# Side-chain swaps in a minibinder against a YCII-related protein

The target was a YCII-related domain-containing protein from an uncultured Thermomicrobiales bacterium, possibly one domain of it: MVLLMEARPSSRIGQDKEGVIGMALFAVVLEFSNDTERRGEVRPAHRQYLATLLEEGKLQQSGPFTDDTGALLIYDAADIAEVQEILSNDPYTPAGIIVGATIKEWNVVISRLEDKDKRP

The starting design was a 63-residue minibinder: MSEEEIERIFEVLKKYKKNDSYAIIPYQILVKKMSKEDKKKLYELFKKNGMDLDDEFIKKIFE

Predicted structure:
Amino acid sequence: MVLLMEARPSSRIGQDKEGVIGMALFAVVLEFSNDTERRGEVRPAHRQYLATLLEEGKLQQSGPFTDDTGALLIYDAADIAEVQEILSNDPYTPAGIIVGATIKEWNVVISRLEDKDKRP
Amino acid sequence: MSEEEIERIFEVLKKYKKNDSYAIIPYQILVKKMSKEDKKKLYELFKKNGMDLDDEFIKKIFE
């Protein structure tokens, strides 16, 4: 089976009044503060927030790096401004846990996990 | 917002450099939503610490 390009063009913006909602994928690399005790205290609220985003279709994947320095999150959003708004509402933000963020819109061209599910 | 949270936000912002870090923008959004009282407390922390309040970076935090 030919690997399809992503179903949603990454250049779309979800402000079109004619019912066309542009959705894009954003890879976000977060850097965490080294206050691991505070991060652990806030983590349940943070994960509940992520679960809400996942249910709303705004988060596709998330996980901390194995060296515990940060996390990768894949957001589904109309534009970078929406990603910034989502981050502003993350409990980690007022807690001062997020000390760095790199945000890149990206295209999924090749995917093993999704292809593996289609290739039993 | 607790005074501890305001202090933590200040600690992040004082270390921020404008290039290559997008963490500042979520904090700008958060600060814009803060109460007038909480914004004043944060602003006084910048003043107390000798931050250049006419700096475009600092002004964007409070716009």
């Amino acid at each position: 089976m030919v690997l399809l390009m992503e179903a949603r063009p990454s250049s779309r913006i979800g402000q079109d009044k004619e019912g066309v909602i542009g959705m894009a994928l954003f890879a976000v690399v977060l850097e965490f503060s080294n206050d691991t005790e505070r991060r652990g205290e806030v983590r349940p609220a943070h994960r509940q927030y992520l679960a809400t985003l996942l249910e709303e279709g705004k988060l596709q994947q998330s996980g901390p790096f194995t060296d515990d320095t940060g996390a990768l999150l894949i957001y589904d959003a109309a534009d970078i401004a929406e990603v910034q708004e989502i981050l502003s509402n993350d409990p980690y933000t007022p807690a001062g846990i997020i000390v760095g963020a790199t945000i890149k819109e990206w295209n999924v061209v090749i995917s093993r996990l999704e292809d593996k599910d289609k290739r039993p | 917002m607790s005074e501890e949270e305001i202090e933590r936000i200040f600690e992040v912002l004082k270390k921020y450099k404008k290039n290559d870090s997008y963490a500042i923008i979520p904090y700008q959004i958060l600060v814009k939503k803060m109460s007038k009282e909480d914004k004043k407390k944060l602003y006084e922390l910048f003043k107390k610490n000798g931050m250049d309040l006419d700096d475009e970076f600092i002004k964007k935090i409070f716009e």

Two binder helices covered the site. The first lay against target Arg38 and Pro94 to Gly96. The second followed target Gln84 to Asn89 and reached Thr93, Pro94, Ile98 and the strand bearing Ala101 and Ile103. All structures and shifts in binding came from computation, and none was checked experimentally.

## 1. Position 29

With histidine in place of binder Ile29, predicted binding was weaker, and the swap was dropped. Isoleucine had rested against target Gln84, Glu85 and Ser88. The variant could not be placed reliably, so a poor fit of the polar ring is only a possible explanation.

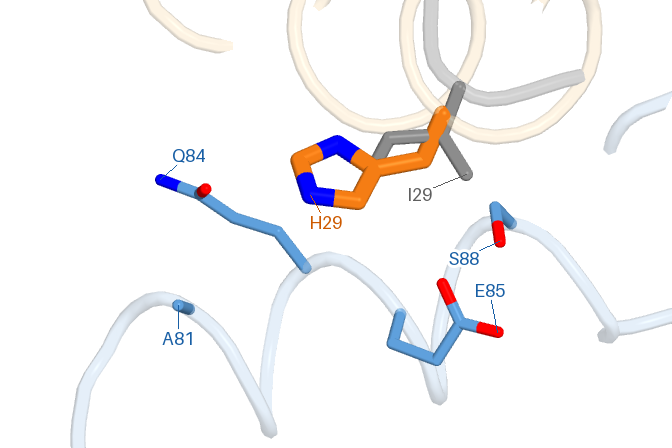
Histidine (orange) in place of Ile29 (gray), with target Gln84, Glu85 and Ser88 (blue). In every panel, a dashed line is a polar contact in that particular model; the description keeps to bonds found in a majority of the models.

## 2. Position 26

Isoleucine in place of Pro26 raised predicted affinity and was kept. This second-helix position retained target Leu87 and Ser88 but lost Gln84. Elsewhere, binder Arg8 gained a salt bridge to target Asp35, and binder Lys33 a hydrogen bond to target Ser88. Proline cannot donate a backbone hydrogen bond, so its removal may have steadied the helix.

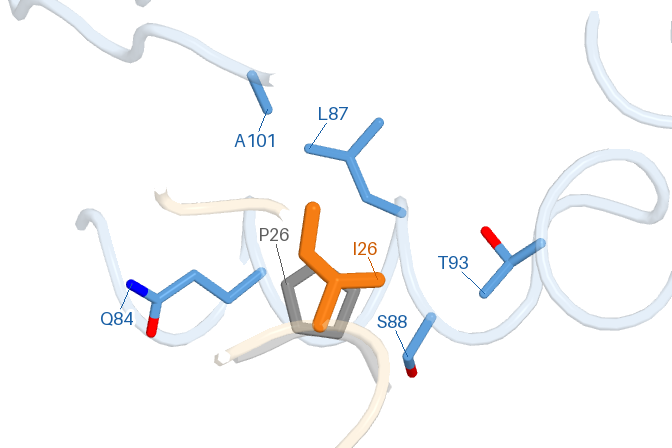
Isoleucine in place of Pro26, with target Gln84, Leu87 and Ser88.

## 3. Position 28

Isoleucine in place of Gln28 was predicted to be helpful and was carried forward. Neither residue made lasting contact with the target, so the contacts leave the gain unexplained.

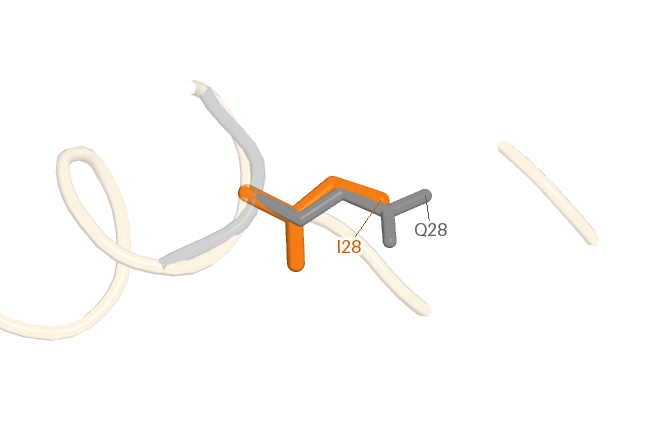
Isoleucine in place of Gln28, with no target residue near enough to draw.

## 4. Positions 8 and 30

With lysine in place of Arg8 and phenylalanine in place of Leu30, predicted affinity fell sharply, and both were discarded. Arginine had paired with target Asp35 and lain against Arg38 and Ala95, while leucine had covered target Thr93 and Pro94. No trustworthy arrangement of the complex emerged, and neither swap could be blamed alone.

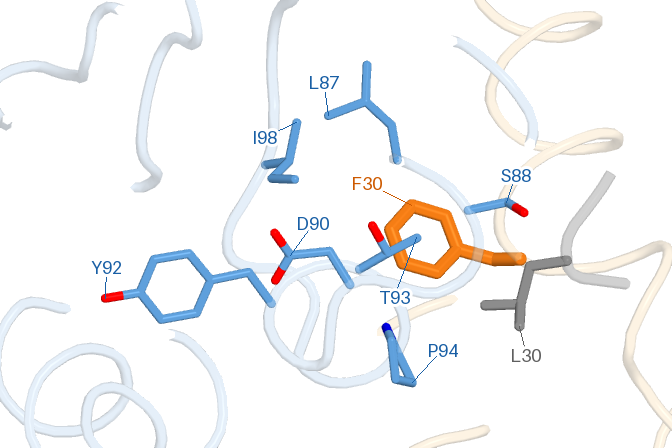
Phenylalanine in place of Leu30, overlaid on the earlier pose, with target Thr93, Pro94 and Ile98.

## 5. Position 8

Tyrosine in place of Arg8 was predicted to be harmless but no improvement, and was not adopted. The ring kept the packing against target Arg38 and Ala95 without the salt bridge to Asp35, suggesting that the bridge was dispensable here.

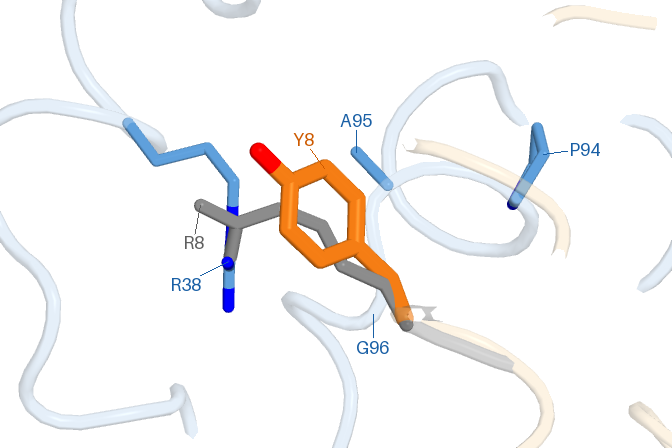
Tyrosine in place of Arg8, with the old binder overlaid on the new pose, near target Arg38 and Ala95.

## 6. Position 22

Glutamine in place of Tyr22 strengthened predicted binding and joined the best design so far. Tyrosine had touched target Ile80 and Ala101 to Ile103, with a backbone hydrogen bond to Ala101. Glutamine kept only the packing on Ala101 and Ile103 but hydrogen-bonded to target Gln84. That polar pairing may have outweighed the lost contacts.

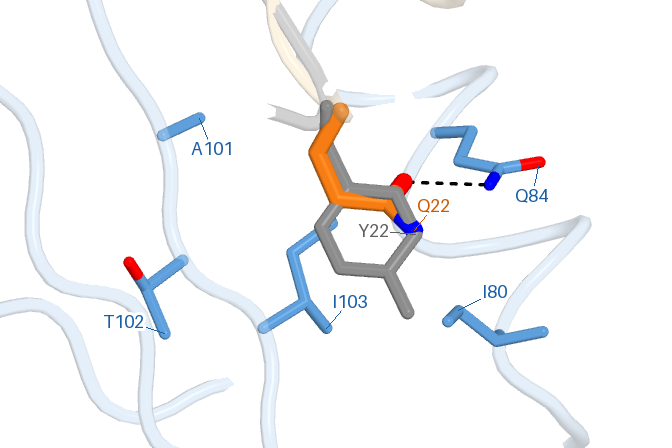
Glutamine in place of Tyr22, with target Gln84, Ala101 and Ile103.

## 7. Position 8

Glutamate in place of Arg8 left predicted affinity about level, so arginine stayed. Reversing the charge turned a like-charge approach to target Arg38 into a salt bridge but gave up the bridge to target Asp35. Packing was preserved, and the electrostatic changes may have cancelled.

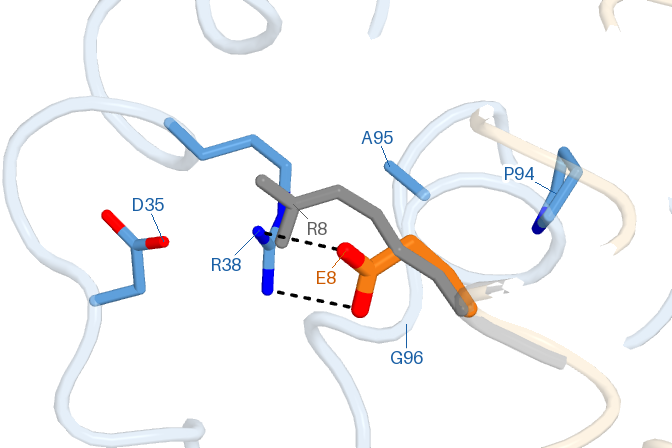
Glutamate in place of Arg8, with target Asp35, Arg38 and Ala95.

## 8. Positions 5 and 9

With asparagine in place of Glu5 and valine in place of Ile9, predicted affinity rose, and both were kept. Both first-helix positions still touched target Pro94, and asparagine added a hydrogen bond to target Arg38. Binder Met1, Ile26 and Tyr27 gained contacts with target Pro94, Gln84 and Gly96, respectively. The credit could not be divided between the swaps.

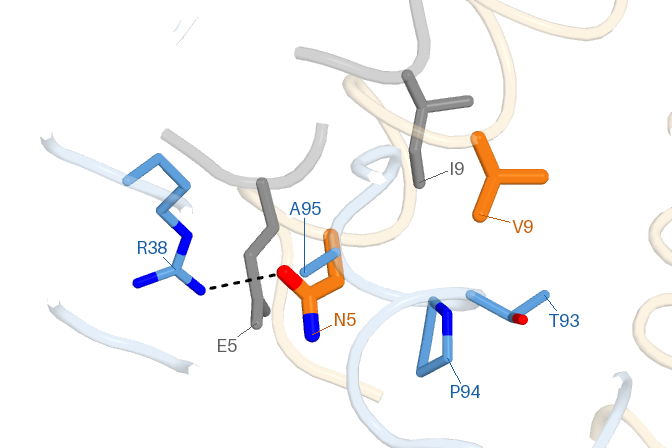
Asparagine in place of Glu5 and valine in place of Ile9, with target Arg38 and Pro94.

## 9. Position 33

Serine in place of Lys33 was predicted to be very harmful and was rejected. Lysine had formed a salt bridge with target Glu85 and hydrogen bonds with Ser88 and Asn89. The variant's placement was uncertain, but a short, uncharged serine probably could not sustain that network.

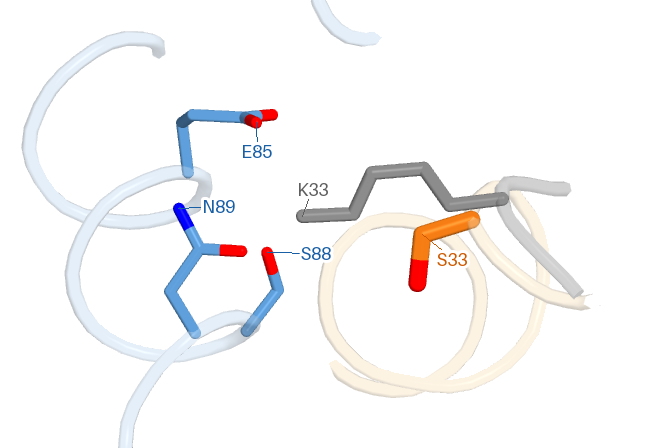
Serine in place of Lys33, overlaid on the earlier pose, with target Glu85, Ser88 and Asn89.

## 10. Position 22

Leucine in place of Gln22 made predicted binding much weaker, and glutamine remained. Leucine could not hydrogen-bond to target Gln84 and only grazed Ala101 to Ile103, apparently surrendering a polar contact without useful packing in return.

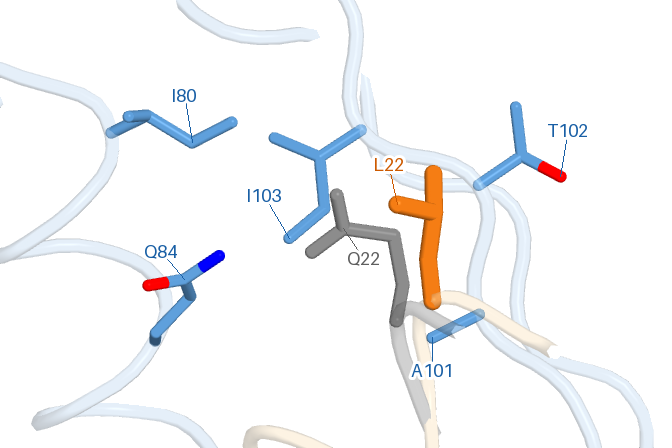
Leucine in place of Gln22, with target Gln84, Ala101 and Ile103.

## 11. Position 8

Valine in place of Arg8 brought a large fall in predicted affinity and was set aside. It touched target Ala95 and Gly96 but reached neither Asp35 nor Arg38. Since tyrosine and glutamate had earlier lost the Asp35 bridge harmlessly, the missing packing against Arg38 seemed the likelier cause.

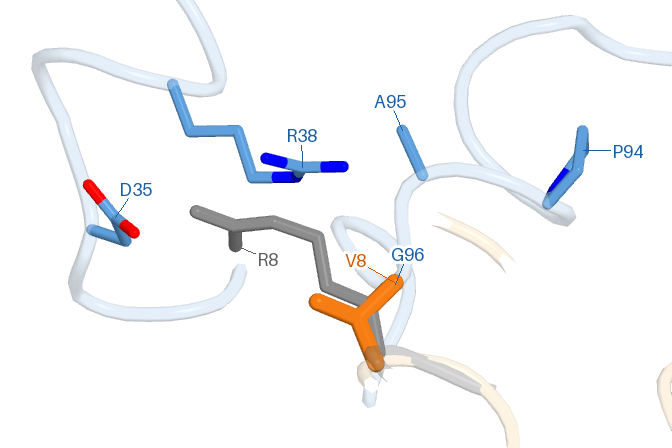
Valine in place of Arg8, with target Asp35, Arg38, Ala95 and Gly96.

## 12. Positions 23 and 24

Valine in place of both Ala23 and Ile24 left predicted binding essentially unchanged, and neither swap was kept. Position 23 extended its contact from target Gly100 to Ile98 and Val99, while position 24 stayed off the interface. Binder Tyr27 lost its packing on target Gly96 and Ile98, perhaps offsetting the gain.

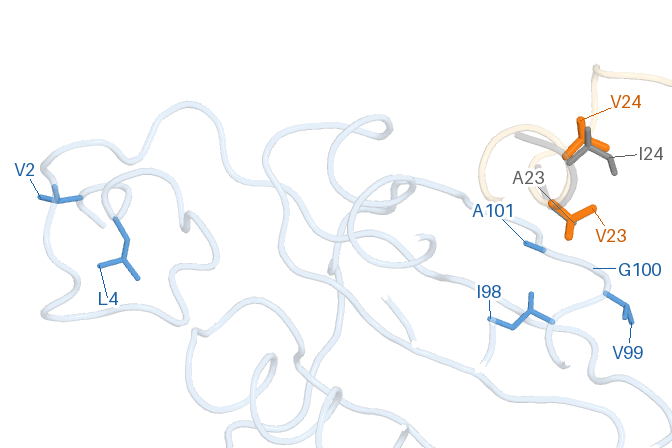
Valine in place of Ala23 and Ile24, with target Ile98, Val99 and Gly100.

## 13. Position 57

Glutamate in place of Phe57 was predicted to be neutral and was not retained. This fourth-helix position had no persistent target contact with either residue, consistent with its tolerance of so different a side chain.

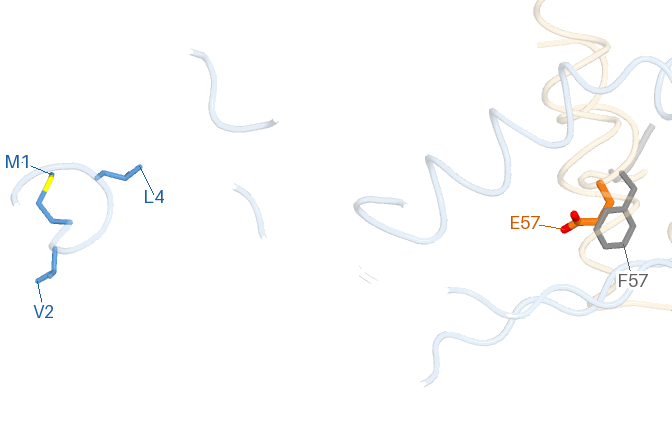
Glutamate in place of Phe57, with the target's Met1, Val2 and Leu4.

## 14. Position 22

With tyrosine in place of Gln22, restoring the original residue, predicted affinity fell and the swap was dropped. The ring touched only target Ala101, losing Ile103 and the hydrogen bond to Gln84. This agreed with rounds 6 and 10 in suggesting that the amide mattered more than bulk.

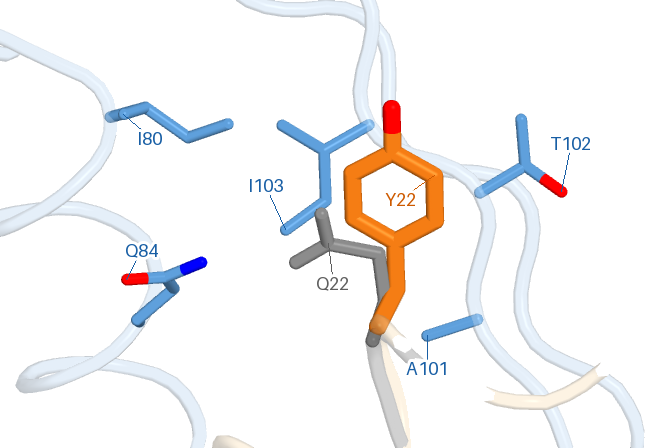
Tyrosine in place of Gln22, with target Gln84, Ala101 and Ile103.

## 15. Position 20

Phenylalanine in place of Asp20 was predicted to be harmful and was discarded. Neither residue engaged the target steadily, although binder Ile26 lost contact with target Gln84. Aspartate often stabilizes turns and helix starts, so this loop swap may have acted indirectly.

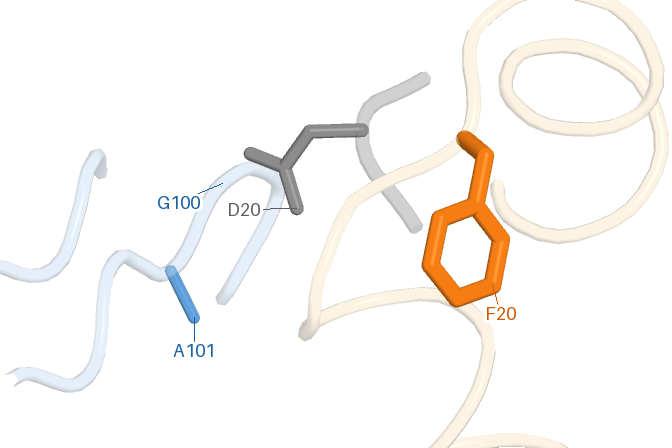
Phenylalanine in place of Asp20, with target Gly100 and Ala101.

## 16. Position 30

Histidine in place of Leu30 greatly weakened predicted binding, so leucine stayed. Histidine kept target Thr93, lost Pro94 and hydrogen-bonded to the Ile98 backbone. The binder shifted, and its Gln22 exchanged the bond to target Gln84 for one to the Ala101 backbone, losing its strand packing. The new bonds apparently did not repay this disruption.

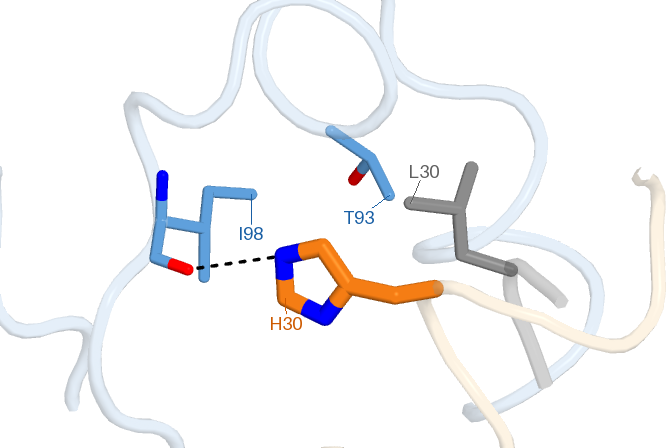
Histidine in place of Leu30, with the old binder overlaid on the new pose, near target Thr93 and Ile98.

## 17. Positions 5 and 17

Threonine in place of Asn5 and methionine in place of Lys17 together lowered predicted affinity steeply and were rejected. Threonine kept target Pro94 but lost the hydrogen bond to Arg38, while position 17 made no stable target contact in either form. The lost bond was a plausible cause, though the pair did not isolate it.

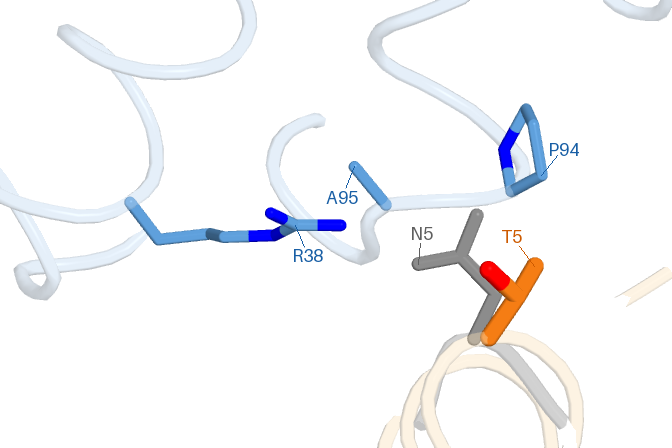
Threonine in place of Asn5, with target Arg38, Pro94 and Ala95.

## 18. Position 5

With alanine in place of Asn5, predicted binding was far weaker, and the best design so far stood. Alanine lost the bond to target Arg38 and scarcely reached Pro94, and binder Arg8 lost its bridge to target Asp35. This single swap indicated that asparagine mattered, perhaps by positioning the first helix.

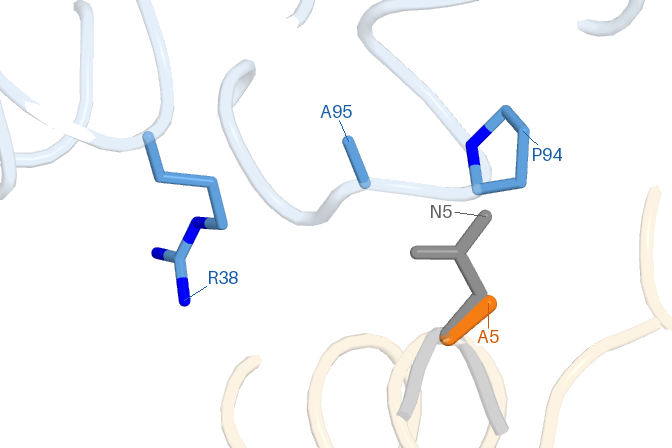
Alanine in place of Asn5, with target Arg38, Pro94 and Ala95.

## The final design and the target's preferences

The best design overall came from round 8, with far stronger predicted binding than the start. It carried Asn5, Val9, Gln22, Ile26 and Ile28: MSEENIERVFEVLKKYKKNDSQAIIIYIILVKKMSKEDKKKLYELFKKNGMDLDDEFIKKIFE

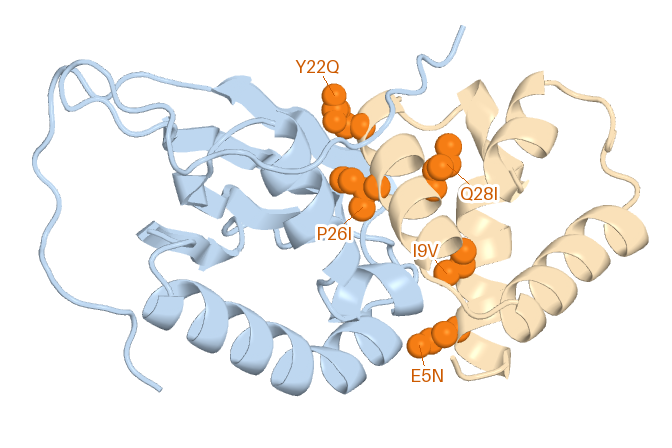
The final complex, with the target pale blue, the binder pale orange and the changed side chains as orange spheres.

On the binder's first helix, the predictions favored asparagine at position 5, bonded to target Arg38, and a side chain at position 8 long enough to lie against that same arginine. Valine at position 9 covered target Pro94, though its separate value was untested.

On the second helix, they favored glutamine at 22 for target Gln84, aliphatic side chains at 26, 29 and 30 for the surface from Gln84 to Pro94, and lysine at 33 for Glu85, Ser88 and Asn89. Binder Tyr27, never varied, bonded to the backbone of target Thr93 and Ile98, while isoleucine was preferred at 28 without steady contact.

The predictions argued against short side chains at 5, 8 and 33, leucine or tyrosine at 22, histidine at 29 or 30, and phenylalanine at 20. Overall, they favored a nonpolar center flanked by polar side chains able to reach their partners.